Editing an antibody Fv against a RinA family activator

The target is a RinA family phage transcriptional activator from Anaerovibrio, or possibly one domain of it. The site is mostly helical, with a short loop, and mixes hydrophobic side chains with charged ones.

Target sequence: MRKPADKRIRTVEWVLYNEQVLRVAVEEERERETVDTGKDPTARTAVRHATPIKSLMVEGREILKPEKWLHMLELVHEHIPKGDMKNVLQARYKRREHYRVTCRKLCMSQSKYQNTIRRIREYAQMVAIQEGLIKIVE

Starting Fv: VH: QVQLQQSGPELVRPGASVKISCKASGYTFTDYVMNWVKQRPGQGLEWIGWIFVFNGDTKYNEKFKGKATLTVDKSSSTAFMQLSSLTSEDSAVYFCATRDLSLEEYWGQGTTVTVSS VL: DIVMTQAAFSNPVTLGTSASISCRSSKSLVESPDYIMLYWYLQRPGQSPQLLIYRASKRASGVPDRFSGSGSGTDFALRISRVEAEDVGVYYCGQNLDGSWTFGTGTKLELK

The two are predicted to dock like this:
């Protein structure tokens, strides 16, 4: 049986890699709420969406607090400074680029690339902990 | 609640070095970039560089490579900038600045460095 | 380096009227449609700079709605409606397109 910490670390990686899938799922849930309540002005729809979505099923995975996971992604992408770390973040997780292509484009060794990925994952885990999305487990 | 408190004014001689501190409170110091900015009297803003406290990465304006060195002490939540080989051109106010998790921007009060013979 | 150009002084304005401050960059600051890497700062006498506008048009938290930013590409403007005495100071535009900041030389807002 997997350790609880391992599951939460894998959720961080899944969310980093699947931002668009999660964003679409949240948008679809908000559209379903609008249709169920009839015709609404955009302003009234925005007010009703003030209540956070508790959970969504996304590709067979239950994602708790999905809007807060999207906010975590915003923080990670905003606060990692422009440079090699940001370039690797965008290449790996936004464009899903193969590491050999990225290493060639950035003039980066494979070991530096792997270390950069590890640092990105550590940073994202730290942000997720601070946002209350995962717990520090001994 | 976020505060950046900089060290006091410095009066130094040409050729010396000075180390300016910027103590952070009210947020998790290790998560963010700290920028440093120079302003000469009656003049505009000039970016010196940044340090990403999380991993120690730095980037410098080319004009300040060899002049400025950015460091951090995580245990005291303090960022430092050392200026070396001081000349009269280094007389200025120096600011630290950062952004928190709410993406708000905070500036220290500034540290005046006066290089005088 | 991306050069940011501002006039040293605005046209003098009367309290309660509008002012406009221009900024031009030597290179397009458009990273993507929602990310125009242009920022506006106010520095009041004796104070640290204060962020007013980020990404060309978005107001920072706590900034009054009489401040607005516009422009794209290389030409940008900060508009201040209903100018108040507290708006006196030097306005800087800055850019962070590639992680290296550069700033304009500043525009001093003058009152008649």
């Amino acid at each position: 049986m997997r350790k609880p910490a391992d599951k939460r670390i894998r959720t961080v990686e899944w969310v980093l890699y699947n931002e668009q899938v999660l964003r679409v799922a949240v948008e679809e849930e908000r559209e379903r709420e609008t249709v169920d309540t009839g015709k609404d002005p955009t302003a009234r729809t925005a007010v009703r969406h003030a209540t956070p979505i508790k959970s969504l099923m996304v590709e067979g995975r239950e994602i708790l607090k999905p809007e807060k996971w999207l906010h975590m992604l915003e923080l990670v992408h905003e606060h990692i400074p422009k440079g090699d770390m940001k370039n690797v973040l965008q290449a790996r997780y936004k464009r899903r680029e193969h590491y050999r292509v990225t290493c060639r484009k950035l003039c980066m060794s494979q070991s530096k690339y792997q270390n950069t990925i590890r640092r990105i994952r550590e940073y994202a885990q730290m942000v997720a902990i601070q946002e209350g999305l995962i717990k520090i487990v001994e | 609640q976020v505060q950046l408190q900089q060290s006091g004014p410095e009066l130094v001689r040409p050729g010396a070095s000075v180390k300016i501190s910027c103590k952070a409170s009210g947020y998790t110091f290790t998560d963010y970039v700290m920028n440093w900015v120079k302003q000469r009297p009656g003049q505009g803003l000039e970016w010196i560089g940044w340090i990403f406290v999380f991993n120690g990465d730095t980037k410098y304006n080319e004009k300040f490579k060899g002049k400025a060195t950015l460091t951090v002490d995580k245990s005291s939540s303090t960022a430092f900038m050392q200026l070396s080989s001081l000349t009269s051109e280094d007389s200025a106010v120096y600011f630290c600045a950062t952004r928190d998790l709410s993406l708000e921007e905070y500036w220290g009060q500034g540290t005046t460095v006066t290089v005088s013979s | 380096d991306i050069v940011m150009t501002q006039a040293a002084f605005s046209n003098p304005v009367t309290l309660g009227t509008s002012a406009s401050i221009s900024c031009r960059s030597s290179k397009s600051l458009v990273e993507s449609p929602d990310y125009i890497m242009l920022y506006w700062y106010l520095q009041r006498p004796g104070q640290s700079p204060q962020l007013l506008i980020y990404r060309a048009s978005k107001r920072a938290s706590g900034v009054p709605d009489r401040f607005s930013g516009s422009g794209s590409g290389t030409d940008f403007a900060l508009r201040i409606s209903r100018v108040e005495a507290e708006d006196v100071g030097v306005y800087y535009c800055g850019q962070n397109l590639d992680g290296s900041w550069t700033f304009g030389t500043g525009t001093k807002l003058e009152l008649k």

All structures and outcomes here come from prediction, with no affinity measured. Antibody residues are marked heavy or light and numbered sequentially along each chain; unmarked residues belong to the target.

The first mutant combines heavy F54L and heavy L101D. Heavy Phe54, in CDR-H2, lies against Met85, Arg119, Glu122, Tyr123 and Met126, while heavy Leu101, in CDR-H3, rests on Leu75. Predicted binding is far weaker than for the starting design, and the Fv cannot be placed reliably. Shrinking the ring and putting a carboxylate beside a leucine could each be costly.

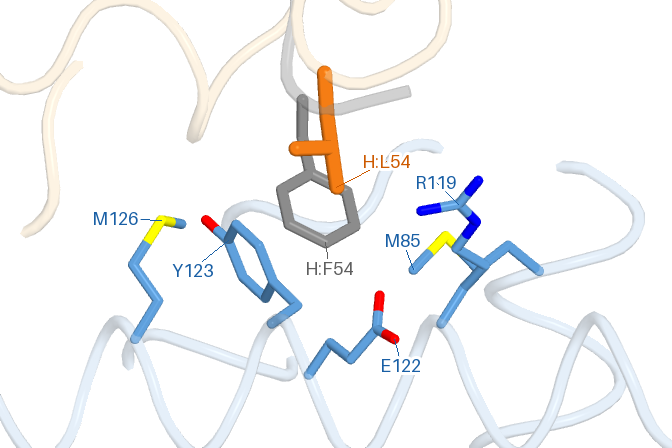
Heavy F54L is overlaid on the earlier pose near Met85, Tyr123 and Met126, with the old side chain gray, the new one orange and target residues blue. Each close-up shows one of several predicted models, with close polar atoms joined by dashes; the text follows the consensus of the predictions, so the two can differ.

Heavy F54L next comes with heavy R99Y, which replaces the CDR-H3 arginine that forms a salt bridge with Glu78. Computed binding goes down sharply, leaving no dependable pose. Tyrosine cannot supply the charge, though the smaller side chain at heavy 54 may matter as much.

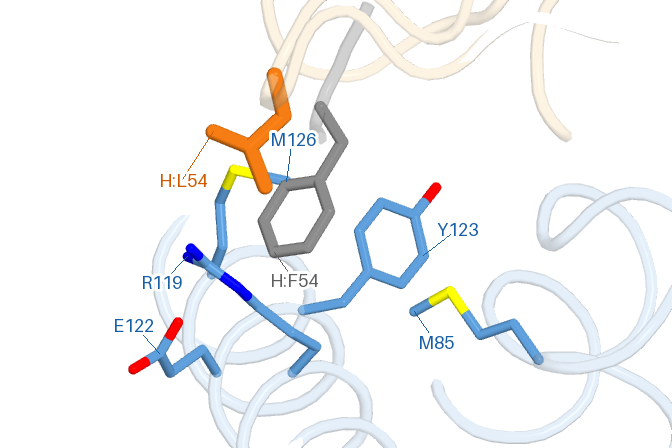
Heavy F54L is superimposed on the earlier pose beside Arg119, Glu122 and Tyr123.

Heavy L101V shortens the side chain on Leu75, and light G99R replaces a CDR-L3 glycine that grazes Lys82. This mutant is a much poorer predicted binder, with an uncertain placement. Valine may fall short of Leu75, and arginine may crowd or repel the lysine.

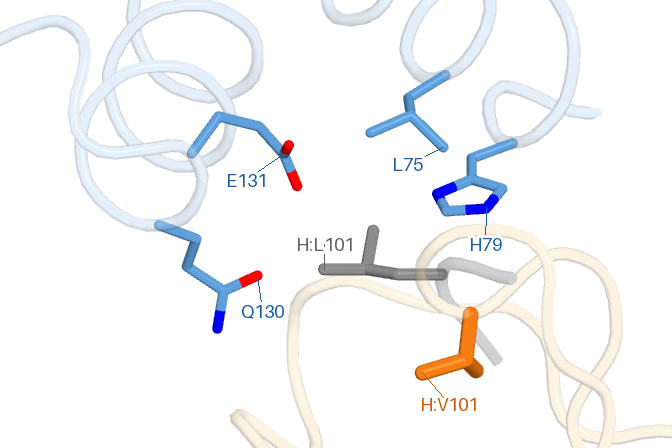
Heavy L101V is shown with Leu75, His79, Gln130 and Glu131.

Heavy L103I alters a CDR-H3 leucine lying against Glu78 and His79, while light Y35L removes a CDR-L1 ring just within reach of Glu78. Predicted binding is much weaker. With no trustworthy pose, the contacts do not explain so large a loss.

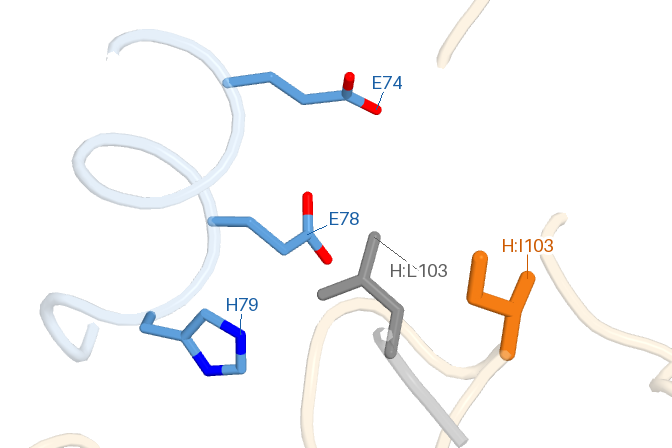
Heavy L103I is laid over the earlier pose near Glu74, Glu78 and His79.

The next mutant carries heavy T30D and light L97T. Heavy Thr30 only brushes Met126, and light Leu97 has a backbone hydrogen bond with Lys82. Computed binding goes down. Heavy Asp30 stays marginal, light Thr97 loses the hydrogen bond, and heavy Phe54 and heavy Leu103 come away from Arg119 and His79, respectively. Losses this scattered suggest a shift in how the Fv sits.

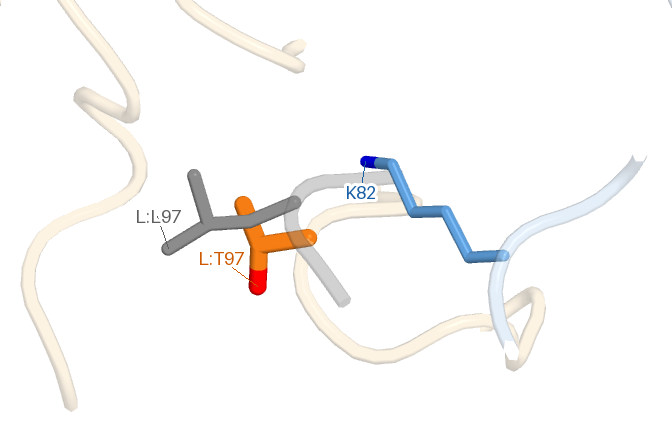
Light L97T is shown beside Lys82.

Heavy F52L and heavy F54I make both CDR-H2 phenylalanines aliphatic. Heavy Phe52 covers Ile80, Pro81, Met85 and Tyr123, sharing the latter two with heavy Phe54. The result is a far poorer predicted binder without a settled pose. The two broad rings probably fill this patch in a way that smaller, branched side chains cannot.

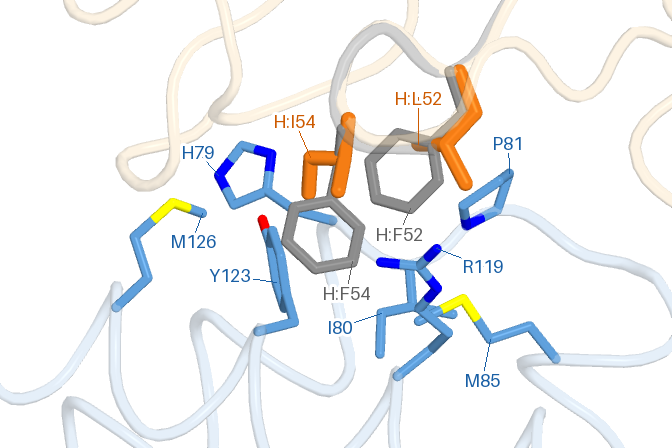
Heavy F52L and heavy F54I are overlaid on the earlier pose near Ile80, Pro81, Met85 and Tyr123.

Pairing heavy F54L with heavy L101V trims the side chains on Tyr123 and Leu75 without changing any charge. Predicted binding is far weaker, and no reliable complex emerges. Hydrophobic character alone seems insufficient at one or both positions.

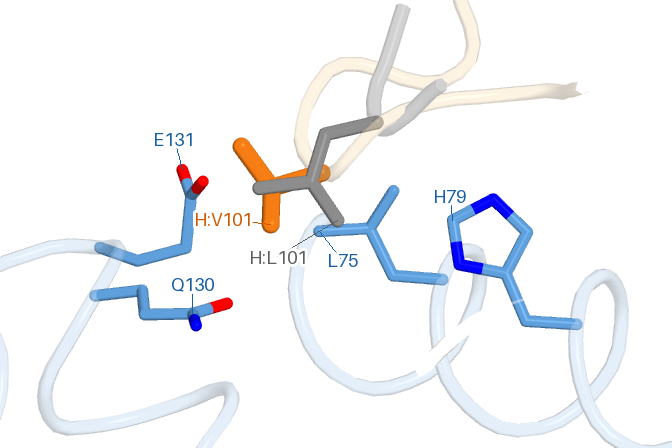
Heavy L101V appears among Leu75, His79, Gln130 and Glu131.

Heavy D31N comes with heavy F52I, which replaces the ring over Ile80 and Pro81. Heavy Asp31, in CDR-H1, leans on Met126 and makes a hydrogen bond to Gln130 and a backbone one to Tyr123. Computed binding drops steeply, and the pose is uncertain. Since asparagine can still form hydrogen bonds, I suspect the lost ring, although the pair does not isolate it.

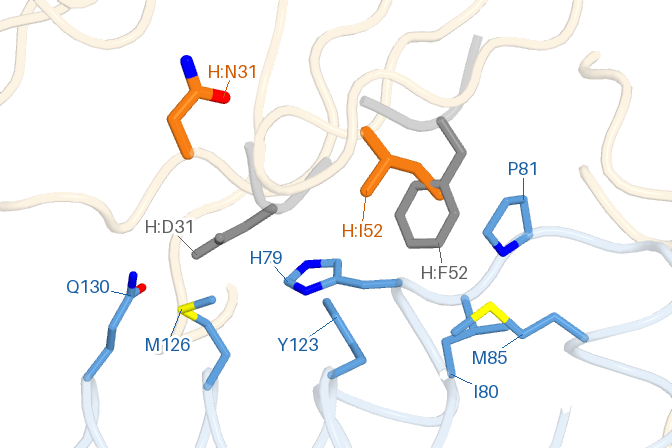
Heavy D31N and heavy F52I are shown with Ile80, Pro81, Tyr123, Met126 and Gln130.

Heavy R99G removes the arginine paired with Glu78, and heavy L103I reshapes the leucine against Glu78 and His79. This is a poorer predicted binder. Heavy Gly99 makes no lasting contact and heavy Ile103 only skims His79. Farther off, heavy Asp31 leaves Met126 and heavy Phe54 leaves Met85 and Arg119, so CDR-H3 may help seat the other loops.

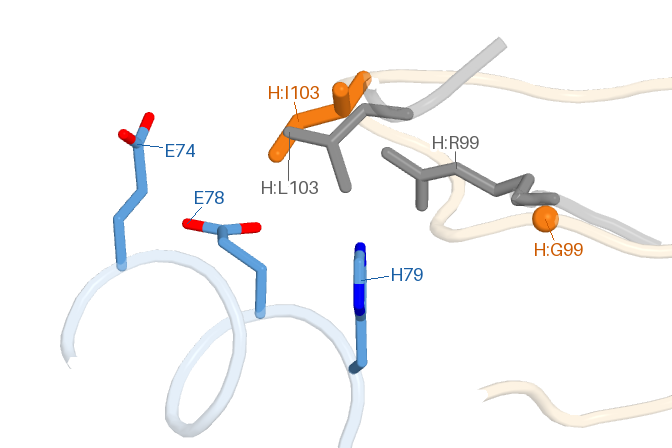
Heavy R99G and heavy L103I are shown near Glu74, Glu78 and His79.

Heavy D31S shortens the residue that meets Tyr123, Met126 and Gln130, while heavy L101F enlarges the one on Leu75. Predicted binding is stronger, and this mutant becomes the current lead. Heavy Ser31 keeps both hydrogen bonds but gives up Met126. Heavy Phe101 holds Leu75 and adds His79, Val127 and Gln130, as heavy Leu103 lets go of His79. A ring spanning both helical stretches plausibly helps, though serine may contribute too.

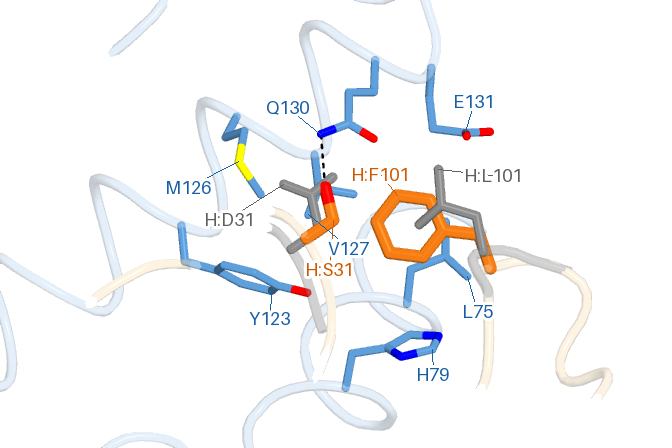
Heavy D31S and heavy L101F are shown with Leu75, His79, Tyr123, Val127 and Gln130.

On that background come heavy D100Q and light M37Y. Heavy Asp100 has a backbone hydrogen bond with His79, and light Met37, in CDR-L1, scarcely reaches Lys82. Computed binding goes up, so both edits join the current lead. Heavy Gln100 only grazes His79, but light Tyr37 lies against Lys82 and hydrogen-bonds to it. Light Tyr35 gains a hydrogen bond to Glu78, and heavy Phe54 a backbone one to Arg119.

There are apparent costs: heavy Lys74 approaches the like-charged Arg119, heavy Arg99 loses its salt bridge to Glu78, and Lys82 loses both a salt bridge with light Glu31 and a backbone hydrogen bond with light Asn96. The new packing and hydrogen bonds presumably outweigh these.

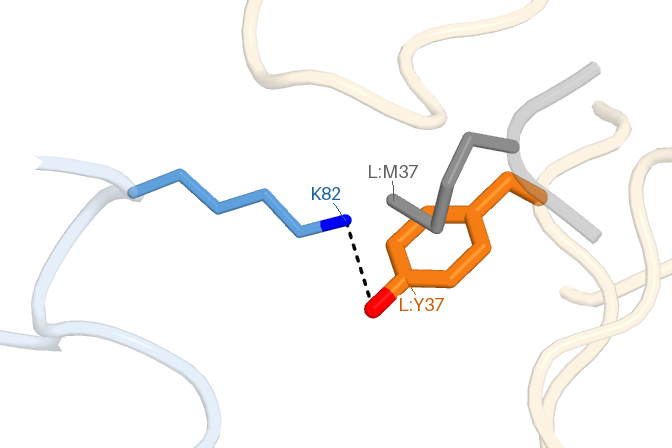
Light M37Y is shown next to Lys82.

Heavy F54E puts an acid in place of the ring among Met85, Arg119, Glu122, Tyr123 and Met126, and light G99R replaces the glycine near Lys82. Predicted binding is much weaker than for the current lead, with no credible pose. Glutamate could in principle pair with Arg119, but it would also face Glu122 and hydrophobic neighbours. The new arginine may again be unwelcome beside Lys82.

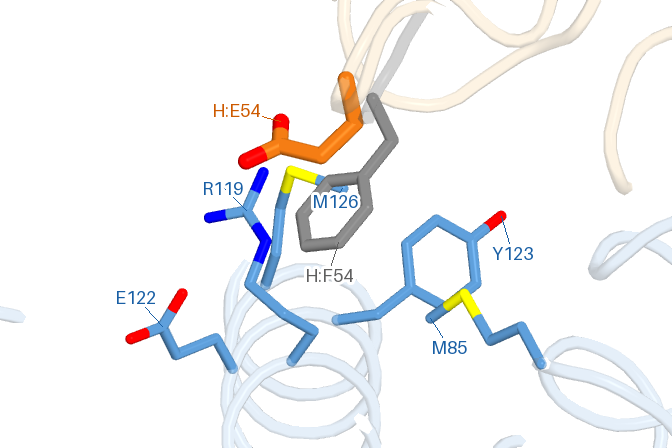
Heavy F54E is superimposed on the earlier pose among Met85, Arg119, Glu122, Tyr123 and Met126.

Heavy T28R changes a CDR-H1 threonine resting on Gln130, and heavy R99G removes an arginine that now only brushes His79. Computed binding goes down. Heavy Arg28 still meets Gln130, while heavy Gly99 has no stable partner. Heavy Phe54 loses both its packing and its hydrogen bond with Arg119, although light Glu31 regains Lys82 and heavy Lys74 moves clear of Arg119. Both mutants with heavy Gly99 loosen heavy Phe54, which hints that the arginine has a supporting role.

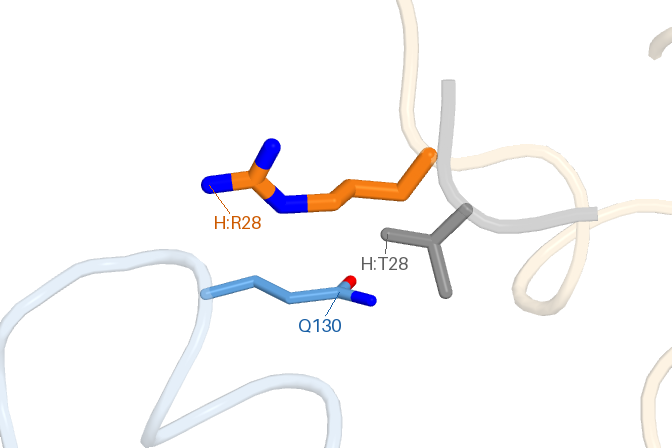
Heavy T28R is shown beside Gln130.

Heavy T30E and heavy Y32H alter the rim, where heavy Thr30 lightly touches Met126 and heavy Tyr32 now only skims His79 and Gln130. This mutant is a better predicted binder and becomes the current lead. Heavy Glu30 remains marginal, heavy His32 has no persistent contact, heavy Phe101 loses Gln130, and light Tyr37 loses its hydrogen bond to Lys82. The contacts do not account for the gain.

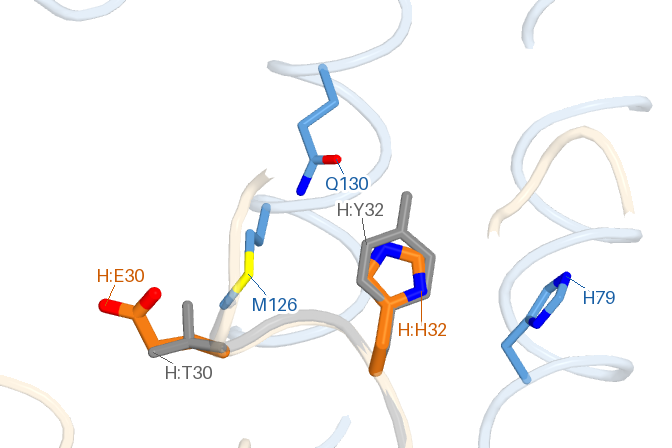
Heavy T30E and heavy Y32H are shown with His79, Met126 and Gln130.

The best design overall therefore carries heavy T30E, D31S, Y32H, D100Q and L101F, plus light M37Y. It is a far better predicted binder than the start, and its interface is modelled with confidence.

Final Fv: VH: QVQLQQSGPELVRPGASVKISCKASGYTFESHVMNWVKQRPGQGLEWIGWIFVFNGDTKYNEKFKGKATLTVDKSSSTAFMQLSSLTSEDSAVYFCATRQFSLEEYWGQGTTVTVSS VL: DIVMTQAAFSNPVTLGTSASISCRSSKSLVESPDYIYLYWYLQRPGQSPQLLIYRASKRASGVPDRFSGSGSGTDFALRISRVEAEDVGVYYCGQNLDGSWTFGTGTKLELK

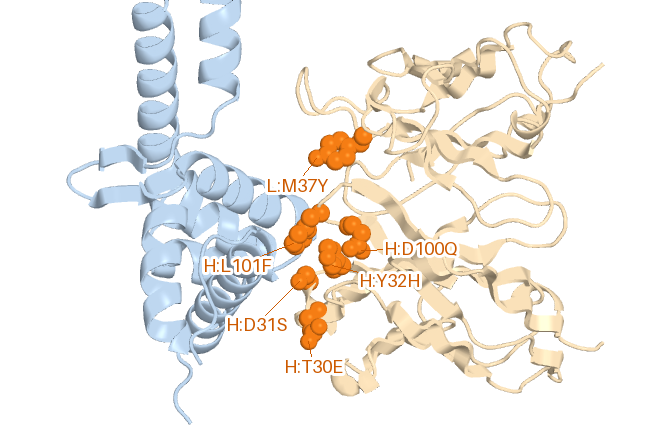
The final complex has the target in pale blue, the Fv in pale orange and the side chains that differ from the start as orange spheres.

For this target, the predictions favor three aromatic anchors: heavy Phe52 over Ile80, Pro81, Met85 and Tyr123; heavy Phe54 against Met85 and the helix from Arg119 to Met126; and heavy Phe101 across Leu75, His79 and Val127. Around them, heavy Val33 and heavy Trp50 provide hydrophobic cover for Pro81, the small polar heavy Ser31 hydrogen-bonds with Tyr123 and Gln130, heavy Thr28 rests on Gln130, and light Arg55 supplies a positive partner for Glu78. Individual salt bridges appear more negotiable than the packing.

The predictions argue against smaller aliphatic residues at the three anchors, acids at heavy 54 or 101, glycine or tyrosine at heavy 99, isoleucine at heavy 103 and arginine at light 99. Because every edit comes paired with another, each of these preferences remains an inference.